# Substitutions in an antibody Fv against an acyl carrier protein

The target is an acyl carrier protein from Streptomycetaceae: MTTTRYAHLTHRLVHKFQVDPAVIHPEASLSDLELDSLAVVELTMTLQDDWGISLDNSETPPGTTLSQLLSMAAQAPPLNP

The starting Fv, with heavy (HC) and light (LC) chains each numbered sequentially, is: VH: EVQLQQSGAELVKPGASVKLSCKASGYTSDVYDMYWVKQRPGQGPEWIGEIDNLLNELKFNEKFKSKATLTVDKSSSTAYIQLSSLTSEDSAVYYCSSVELNTPRVTLTDYWGQGTTLTVSS VL: DVVMTQTPKFLLVSAGDRVTITCKASQSISDFLAWYQQKPGQSPKLLIYYADVRYTGVPDRFTGSGYGTDFTFTISAVQAEDLAVYFCQQQQSYPPTFGGGTKLEIK

Backbone model:
């Protein structure tokens, strides 16, 4: 499901967060995508709903990469166990 | 385009082990998952587990944790499933399947092997 | 595990009929639902993903809809080549679970 999750994240980044698709790749950081702290909070909440998992906003500093988000999601507990 | 070529049908005795293979070719990106599905006649398919290429992580259905072992040989692009302590309930068609994200177009593609029939009989 | 309750189990219809198949999830799965077609002796083929996105090359008569727990798959005008078993799969939570399937036969 990692590939399905990443493809869905890419779609959210482009359409909800207006990220230029040309800068989206697994090693891109949240700061590389020009997401400010408010946008990161909104992204985290969106991914919790989409992926059905719990994510901690304190663990998503600006240097966090998209592959690191996917890894955190793979290890995260279910949002509604 | 991706092709998934599975190994041939197996007829085995109860209590034995078997190793089924799935050779992949034609990936155009590094973002893909490889997973296994069990399907018995007249029943819905069951997802066994996956290995993703991006994170190189193994995820398993707890139902199959003691029955199946998943491995990948990256040098030959071949995934394996080993099934142990076989019973008649393990008789099924086993599919390998893969989902790839084609970049830069951000398009999902879905691929399935032809299936391998495993028959466990005394 | 998320339980996918798929109905009906069997449909016998005439060519040109509208077919409706439903899947209900035991918890919210957002839009992470796929629909597969499996013709006799063949591997499954993806028709719909993310509940309503048609896979490449899939004819317009196949549509999907839904969000959360209730999902619908429709064939607007069934053709003879649509004879198959159809099943849904939720793809949000591990393990990704399938519905029990719907066998579609055509008179």
């Amino acid at each position: 499901m990692t590939t399905t999750r990443y493809a869905h994240l890419t779609h959210r980044l482009v359409h909800k967060f207006q990220v230029d698709p040309a800068v989206i790749h697994p090693e891109a950081s949240l700061s590389d995508l020009e997401l400010d702290s408010l946008a990161v909070v909104e992204l985290t909440m969106t991914l919790q709903d989409d992926w059905g998992i719990s994510l901690d906003n304190s663990e998503t500093p600006p240097g966090t990469t998209l592959s690191q988000l996917l890894s955190m999601a793979a290890q995260a507990p279910p949002l509604n166990p | 385009e991706v092709q998934l070529q599975q190994s041939g049908a197996e007829l085995v005795k109860p209590g034995a082990s078997v190793k089924l293979s799935c050779k992949a070719s034609g990936y155009t990106s590094d973002v893909y998952d490889m997973y296994w599905v069990k399907q018995r006649p007249g029943q819905g398919p069951e997802w066994i587990g996956e290995i993703d290429n991006l994170l190189n992580e193994l995820k398993f259905n707890e139902k199959f944790k003691s029955k199946a072992t998943l491995t990948v040989d990256k040098s030959s692009s071949t995934a394996y499933i080993q099934l142990s302590s076989l019973t008649s309930e393990d008789s099924a068609v086993y599919y390998c399947s893969s989902v790839e994200l084609n970049t830069p177009r951000v398009t999902l593609t879905d691929y399935w092997g032809q299936g391998t029939t495993l028959t466990v009989s005394s | 595990d998320v339980v996918m309750t798929q109905t009906p189990k069997f449909l016998l219809v005439s060519a040109g009929d509208r077919v409706t198949i439903t899947c209900k999830a035991s918890q919210s799965i957002s839009d992470f639902l796929a629909w597969y077609q499996q013709k006799p002796g063949q591997s499954p083929k993806l028709l719909i993903y993310y509940a309503d996105v048609r896979y490449t090359g899939v004819p317009d008569r196949f549509t999907g809809s839904g969000y959360g727990t209730d999902f619908t798959f429709t064939i607007s005008a069934v053709q003879a080549e649509d004879l198959a078993v159809y099943f849904c799969q939720q793809q949000q939570s591990y393990p990704p679970t399938f519905g029990g399937g719907t066998k579609l036969e055509i008179k």

All structures and binding outcomes described here are computed predictions rather than measurements.

1. The first variant is LC Y94Q, in CDR-L3, where the tyrosine rests against the target's N-terminal Met1. The score is essentially unchanged, so the starting design remains the parent. Glutamine keeps the Met1 contact, which suggests that an aromatic ring is not required here. Elsewhere, HC Asp33 loses hydrogen bonds to target Thr2 and Thr3, while new contacts form with target Tyr6, Ala7 and Thr10.

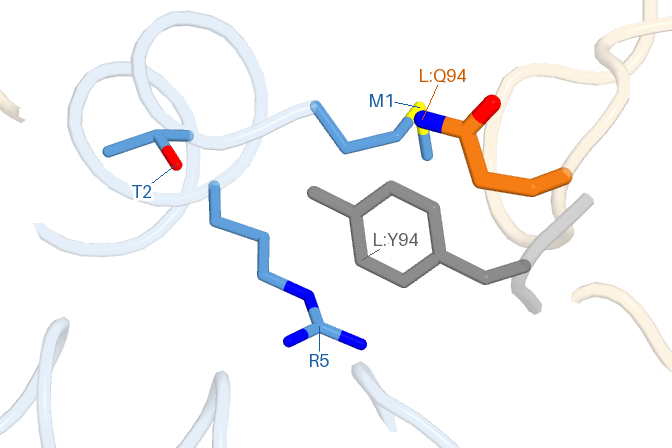
LC Y94Q is shown with target Met1, Thr2 and Arg5, with the old side chain in gray, the new one in orange and target residues in blue. Each close-up shows one of several predicted models, with close polar atoms joined by dashes; the text follows the consensus of the predictions, so the two can differ.

2. LC Y50K replaces a CDR-L2 tyrosine that lies against target His8 and hydrogen-bonds to the backbone of target Thr4 and His8. The substitution is predicted to be severely damaging and is dropped. The modelled complex is too uncertain for its contacts to be read. One possible cause is that lysine brings a positive charge close to target His8 and Arg12 while giving up a broad packing surface.

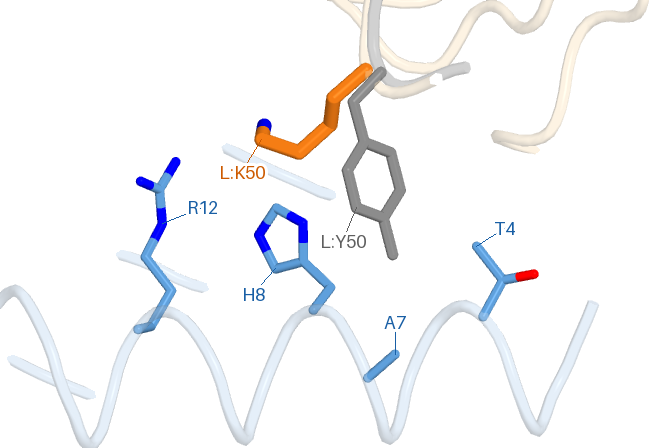
LC Y50K is shown with target Thr4, Ala7, His8 and Arg12.

3. In CDR-H2, HC E57I removes a glutamate that only grazes target Ser71, Ala74 and Gln75. The predicted effect is neutral, and the parent stays. Isoleucine just brushes target Ala74. This position probably lies too near the rim for the exchange of a charge for a hydrophobic group to matter.

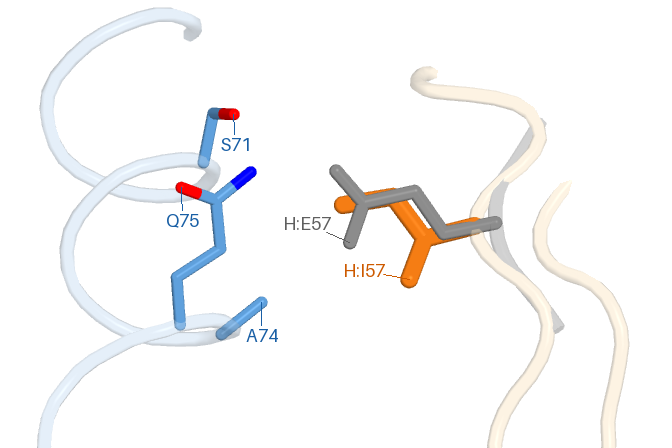
HC E57I is shown with target Ser71, Ala74 and Gln75.

4. LC S93T adds a methyl group to a CDR-L3 serine in marginal contact with target Met1. It is predicted to be harmless but offers no gain, so it is not kept. Threonine makes only glancing contact with target Met1 and Pro78, apparently leaving the methyl little to cover.

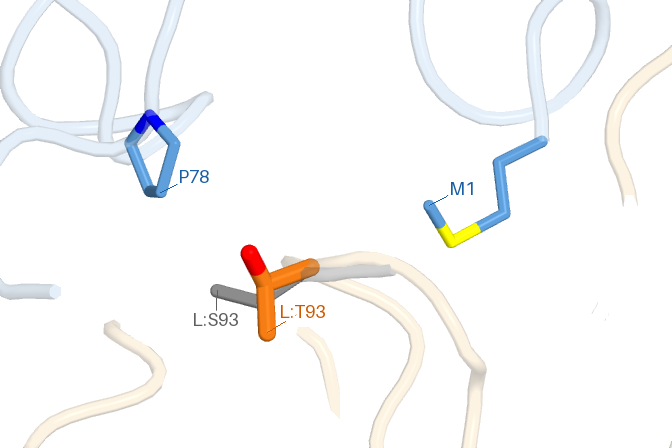
LC S93T is shown with target Met1 and Pro78.

5. LC F32L alters a CDR-L1 phenylalanine that sits against target Thr4, His8, Asp50 and Trp51. This variant is superior by the score and becomes the parent. Leucine retains only the His8 contact, and LC Gln92 loses its hydrogen bonds to the backbone of target Asp49 and Asp50. Meanwhile, LC Tyr50 reaches target His11 and shifts a backbone hydrogen bond from target Thr4 to Ala7. A rigid ring may fit this spot less comfortably than an aliphatic chain, even though it touches more of the target.

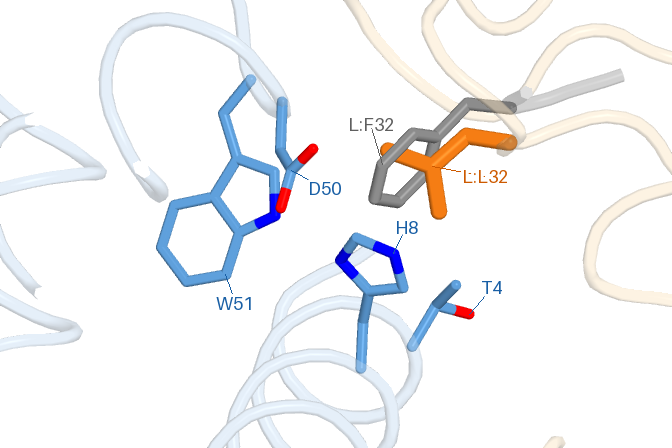
LC F32L is shown with target Thr4, His8, Asp50 and Trp51.

6. HC L55F enlarges a CDR-H2 leucine that nestles against target Thr2, Leu70 and Ser71. The ring is predicted to be tolerated, without benefit, and the parent is retained. Phenylalanine keeps those contacts and adds target Ser67, but HC Lys59 loses its hydrogen bond to the backbone of target Ala74. The patch seems to have room for extra bulk without rewarding it.

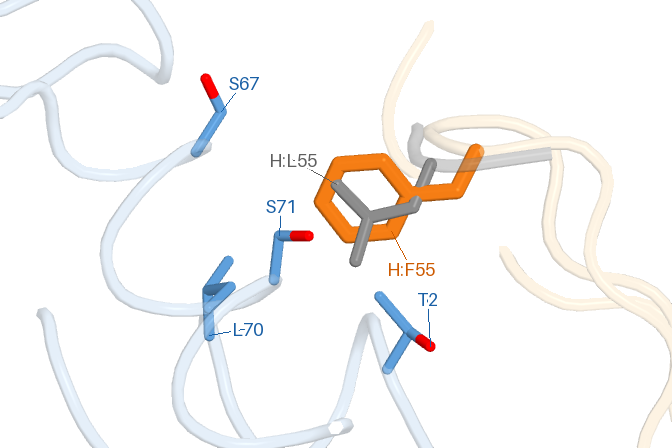
HC L55F is shown with target Thr2, Ser67, Leu70 and Ser71.

7. HC L55Q + HC V99Y changes that same leucine together with a CDR-H3 valine that contacts target Thr3. The pair scores about level with the parent and is set aside. Gln55 only skims target Thr2, and Tyr99 skims target Thr3 and Thr4. HC Asp33 loses hydrogen bonds to target Met1 and Thr3, while HC Val106 meets target Pro21 and LC Gln92 regains its bond to the target Asp50 backbone. These shifts may offset one another, but the two substitutions cannot be judged separately.

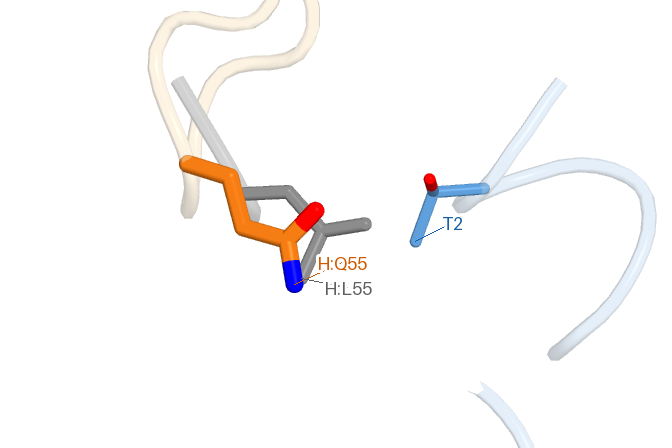
HC L55Q is shown with target Thr2, with the old binder laid onto the new pose.

8. LC L32F + LC Q92R replaces the leucine beside target His8 and a CDR-L3 glutamine. That glutamine leans on target Trp51 and hydrogen-bonds to target Arg5 through its own backbone. The combination is predicted to diminish binding and is discarded. Phe32 contacts target His8, Asp50 and Trp51. Arg92 lies against target Asp50 and Trp51 and bonds to the backbone of target Asp49 and Asp50, but forms no salt bridge with either. Undoing the substitution from variant 5 could account for the decline, so the arginine's own effect is unknown.

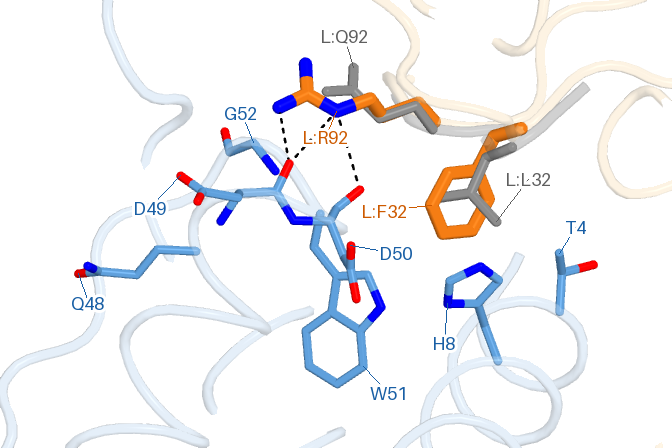
LC L32F + LC Q92R is shown with target Thr4, His8, Gln48, Asp49, Asp50, Trp51 and Gly52.

9. HC L101F acts on a CDR-H3 leucine lying against Tyr6 and Ala7 of the target's first helix. It is predicted to be advantageous and is carried forward in a new parent. Phenylalanine extends the contact to target Thr10, and nearby HC Thr103 now hydrogen-bonds to target Tyr6 and touches target Ile24. A ring is a plausible match for this fairly nonpolar helix face, although the added contacts need not be the cause of the gain.

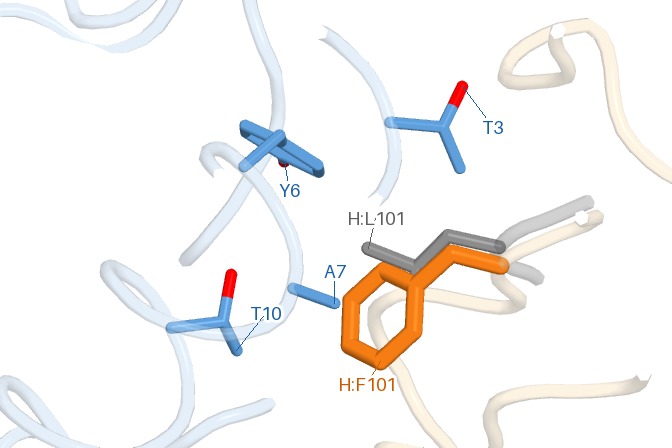
HC L101F is shown with target Thr3, Tyr6, Ala7 and Thr10.

10. HC F101A cuts that phenylalanine, which spans target Tyr6, Ala7 and Thr10, back to a methyl group. The score hardly moves, and the parent keeps Phe101. Alanine touches only target Tyr6, and HC Thr103 loses its recent gains, but HC Leu108 now settles against target Ala7. The loop may compensate by repacking. Since both a large and a small residue serve here, contact area alone cannot explain the advantage over leucine.

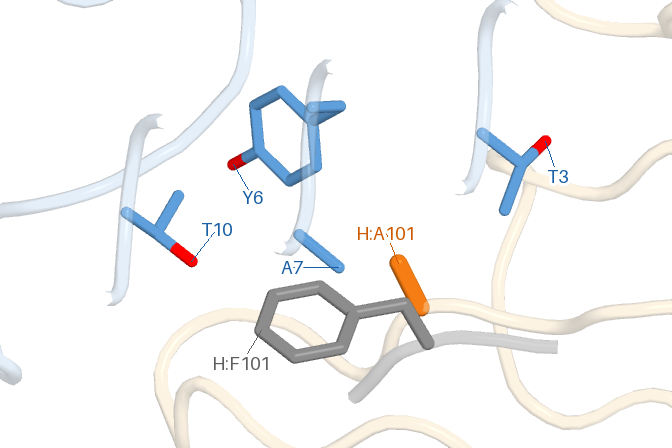
HC F101A is shown with target Thr3, Tyr6, Ala7 and Thr10.

11. HC V99L lengthens the valine next to target Thr3. The substitution is predicted to be harmless, though no better, and is not adopted. Leucine reaches target Thr4 as well as Thr3, while HC Tyr32 and HC Asp33 lose hydrogen bonds to target Thr3 and Thr2, respectively. The extra packing may come at the expense of the polar network around the target's N-terminus.

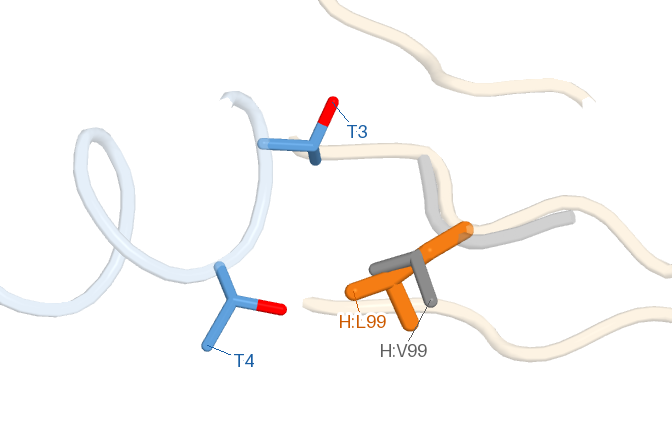
HC V99L is shown with target Thr3 and Thr4.

12. HC L108A shortens a CDR-H3 leucine that makes only faint contact with target Ala7. The predicted effect is negative, so the leucine stays. Alanine has no lasting contact with the target, and HC Val31 loses its packing against target Thr3. So little direct contact hardly explains the decline. Leu108 may instead support the shape of its loop or the junction between the antibody chains.

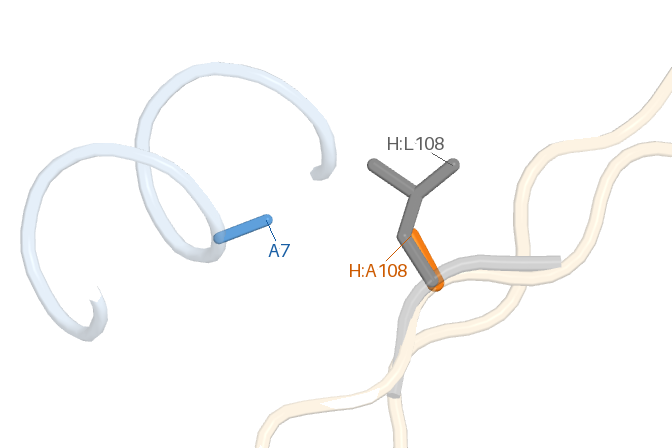
HC L108A is shown with target Ala7.

13. LC S93G removes the side chain of the serine at the edge of target Met1. This variant is on a par with the parent, which is kept. Glycine merely brushes target Arg5. Taken with variant 4, this suggests that the side chain at LC position 93 contributes little.

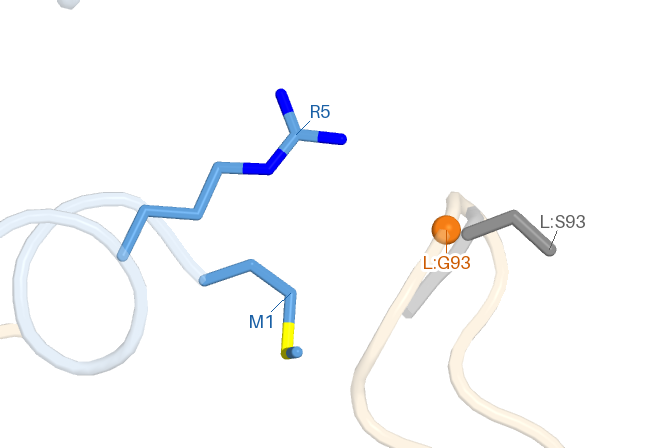
LC S93G is shown with target Met1 and Arg5.

14. LC L32H puts a polar ring in place of the leucine that contacts target His8. It is predicted to be harmful and is left behind. Histidine touches target His8 and Asp50 and hydrogen-bonds to the Asp50 backbone. However, LC Ser30 loses its packing against target Asp50, and LC Gln91 loses target Thr4. As with phenylalanine, a rigid ring here may keep neighboring residues from seating well.

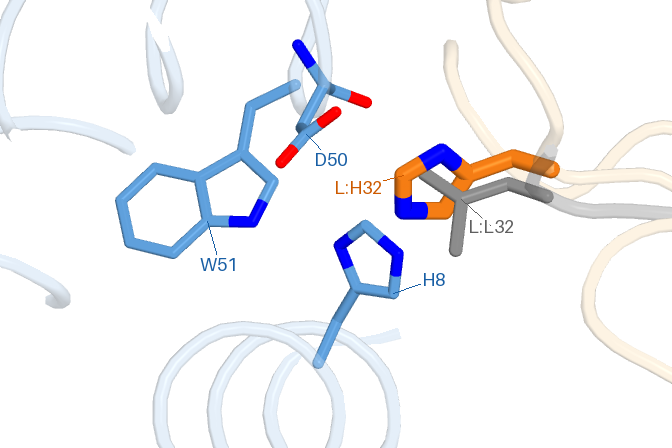
LC L32H is shown with target His8, Asp50 and Trp51.

15. LC S30Q lengthens a CDR-L1 serine that touches target Asp50 and hydrogen-bonds to it. The variant is inferior by the score, and the parent stands. Glutamine lies against target Asp49 and Asp50, but its hydrogen bond goes to the Asp49 backbone instead. A short hydroxyl probably matches the distance to Asp50 better than a long, flexible amide does.

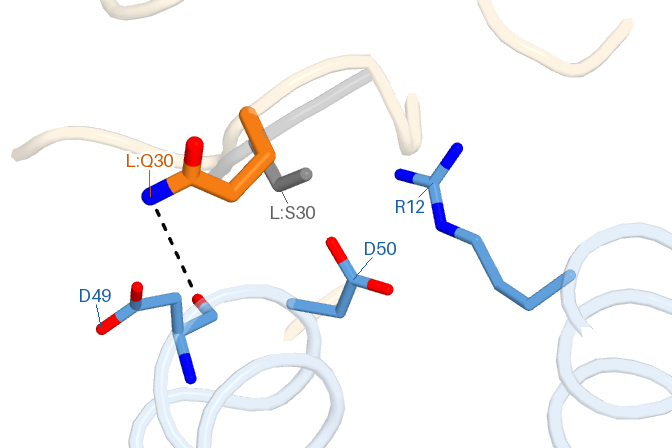
LC S30Q is shown with target Arg12, Asp49 and Asp50.

16. HC T103A + LC Y50I changes a residue on each chain. The CDR-H3 threonine contacts target Tyr6 and Ile24 and hydrogen-bonds to Tyr6. The tyrosine rests on target His8 and His11 and bonds to the backbone of target Thr4 and His8. Together the substitutions are predicted to boost binding, and both enter the parent. Ala103 and Ile50 keep the packing contacts and give up the hydrogen bonds, while LC Gln92 trades its bond to target Arg5 for one to the target Asp50 backbone. Nonpolar contact may suffice at both sites, since burying a hydroxyl costs it its bonds to water. Neither substitution can be credited alone.

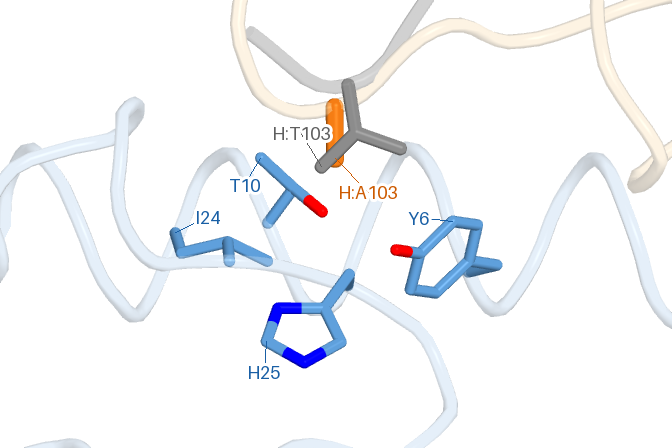
HC T103A is shown with target Tyr6, Thr10, Ile24 and His25.

17. HC V99L is now applied to this parent, where the valine still contacts target Thr3. The predicted effect is again neutral, and valine is retained. Leucine touches only Thr3 this time. HC Tyr32 loses its hydrogen bond to that residue, and HC Asp33 loses bonds to the backbone of target Met1 and Thr2. In both backgrounds, the longer side chain seems to disturb the N-terminal network without a net gain.

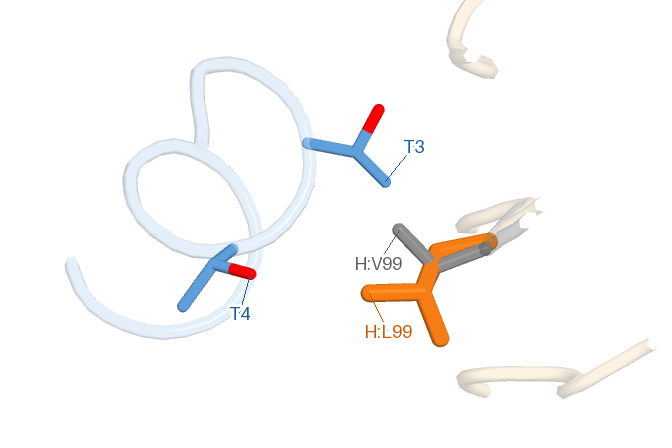
HC V99L is shown with target Thr3 and Thr4.

18. LC L32M swaps the leucine beside target His8 for an unbranched side chain. Methionine is predicted to be tolerated but no better, so the parent is unchanged. It contacts target His8 and Trp51, and LC Gln92 regains hydrogen bonds to target Arg5 and the Asp49 backbone. The result fits a preference for flexible, nonpolar side chains over rings at this position.

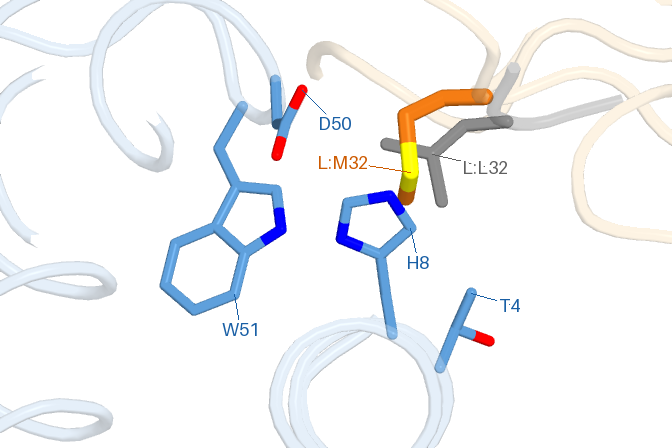
LC L32M is shown with target Thr4, His8, Asp50 and Trp51.

The best design overall is variant 16, which is far superior to the starting design by the score and has a confidently modelled interface. It carries LC F32L + HC L101F + HC T103A + LC Y50I.

Its sequence is: VH: EVQLQQSGAELVKPGASVKLSCKASGYTSDVYDMYWVKQRPGQGPEWIGEIDNLLNELKFNEKFKSKATLTVDKSSSTAYIQLSSLTSEDSAVYYCSSVEFNAPRVTLTDYWGQGTTLTVSS VL: DVVMTQTPKFLLVSAGDRVTITCKASQSISDLLAWYQQKPGQSPKLLIYIADVRYTGVPDRFTGSGYGTDFTFTISAVQAEDLAVYFCQQQQSYPPTFGGGTKLEIK

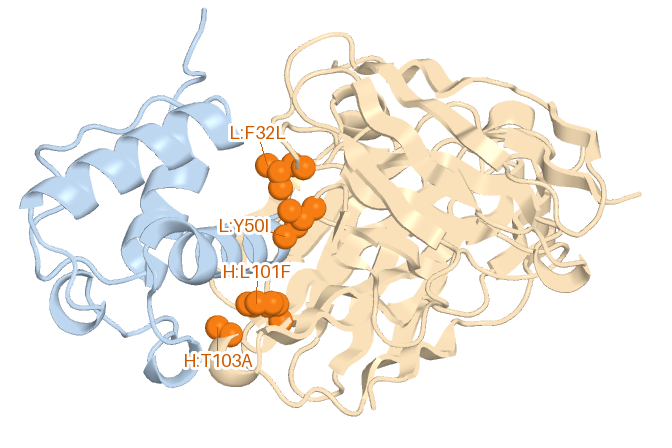
The whole final complex is shown with the target in pale blue, the binder in pale orange and the side chains that differ from the start as orange spheres.

For this target, the predictions favor a binder that holds the N-terminus with polar groups and covers the first helix with nonpolar ones. HC Asp33, helped by HC Tyr32 and HC Glu50, hydrogen-bonds to the stretch from target Met1 to Thr3, although none of these binder residues is itself varied. Along the helix, HC Phe101 covers target Tyr6, Ala7 and Thr10, and alanine does about as well there. HC Ala103 and LC Ile50, favored as a pair, meet target Tyr6 and Ile24 and target His8 and His11, respectively.

Near target His8, the predictions favor leucine or methionine at LC position 32. Beside it, LC Asp31 forms a salt bridge with target Arg12, and the short LC Ser30 hydrogen-bonds to target Asp50. HC Leu108 is worth keeping despite its minimal contact, whereas HC positions 55, 57 and 99 and LC positions 93 and 94 accept the substitutions tried without gain.

The predictions weigh most heavily against lysine at LC position 50. They also disfavor phenylalanine or histidine at LC position 32, glutamine at LC position 30 and alanine at HC position 108. Throughout, they seem to reward a side chain's fit with its neighbors more than the number of target residues it touches.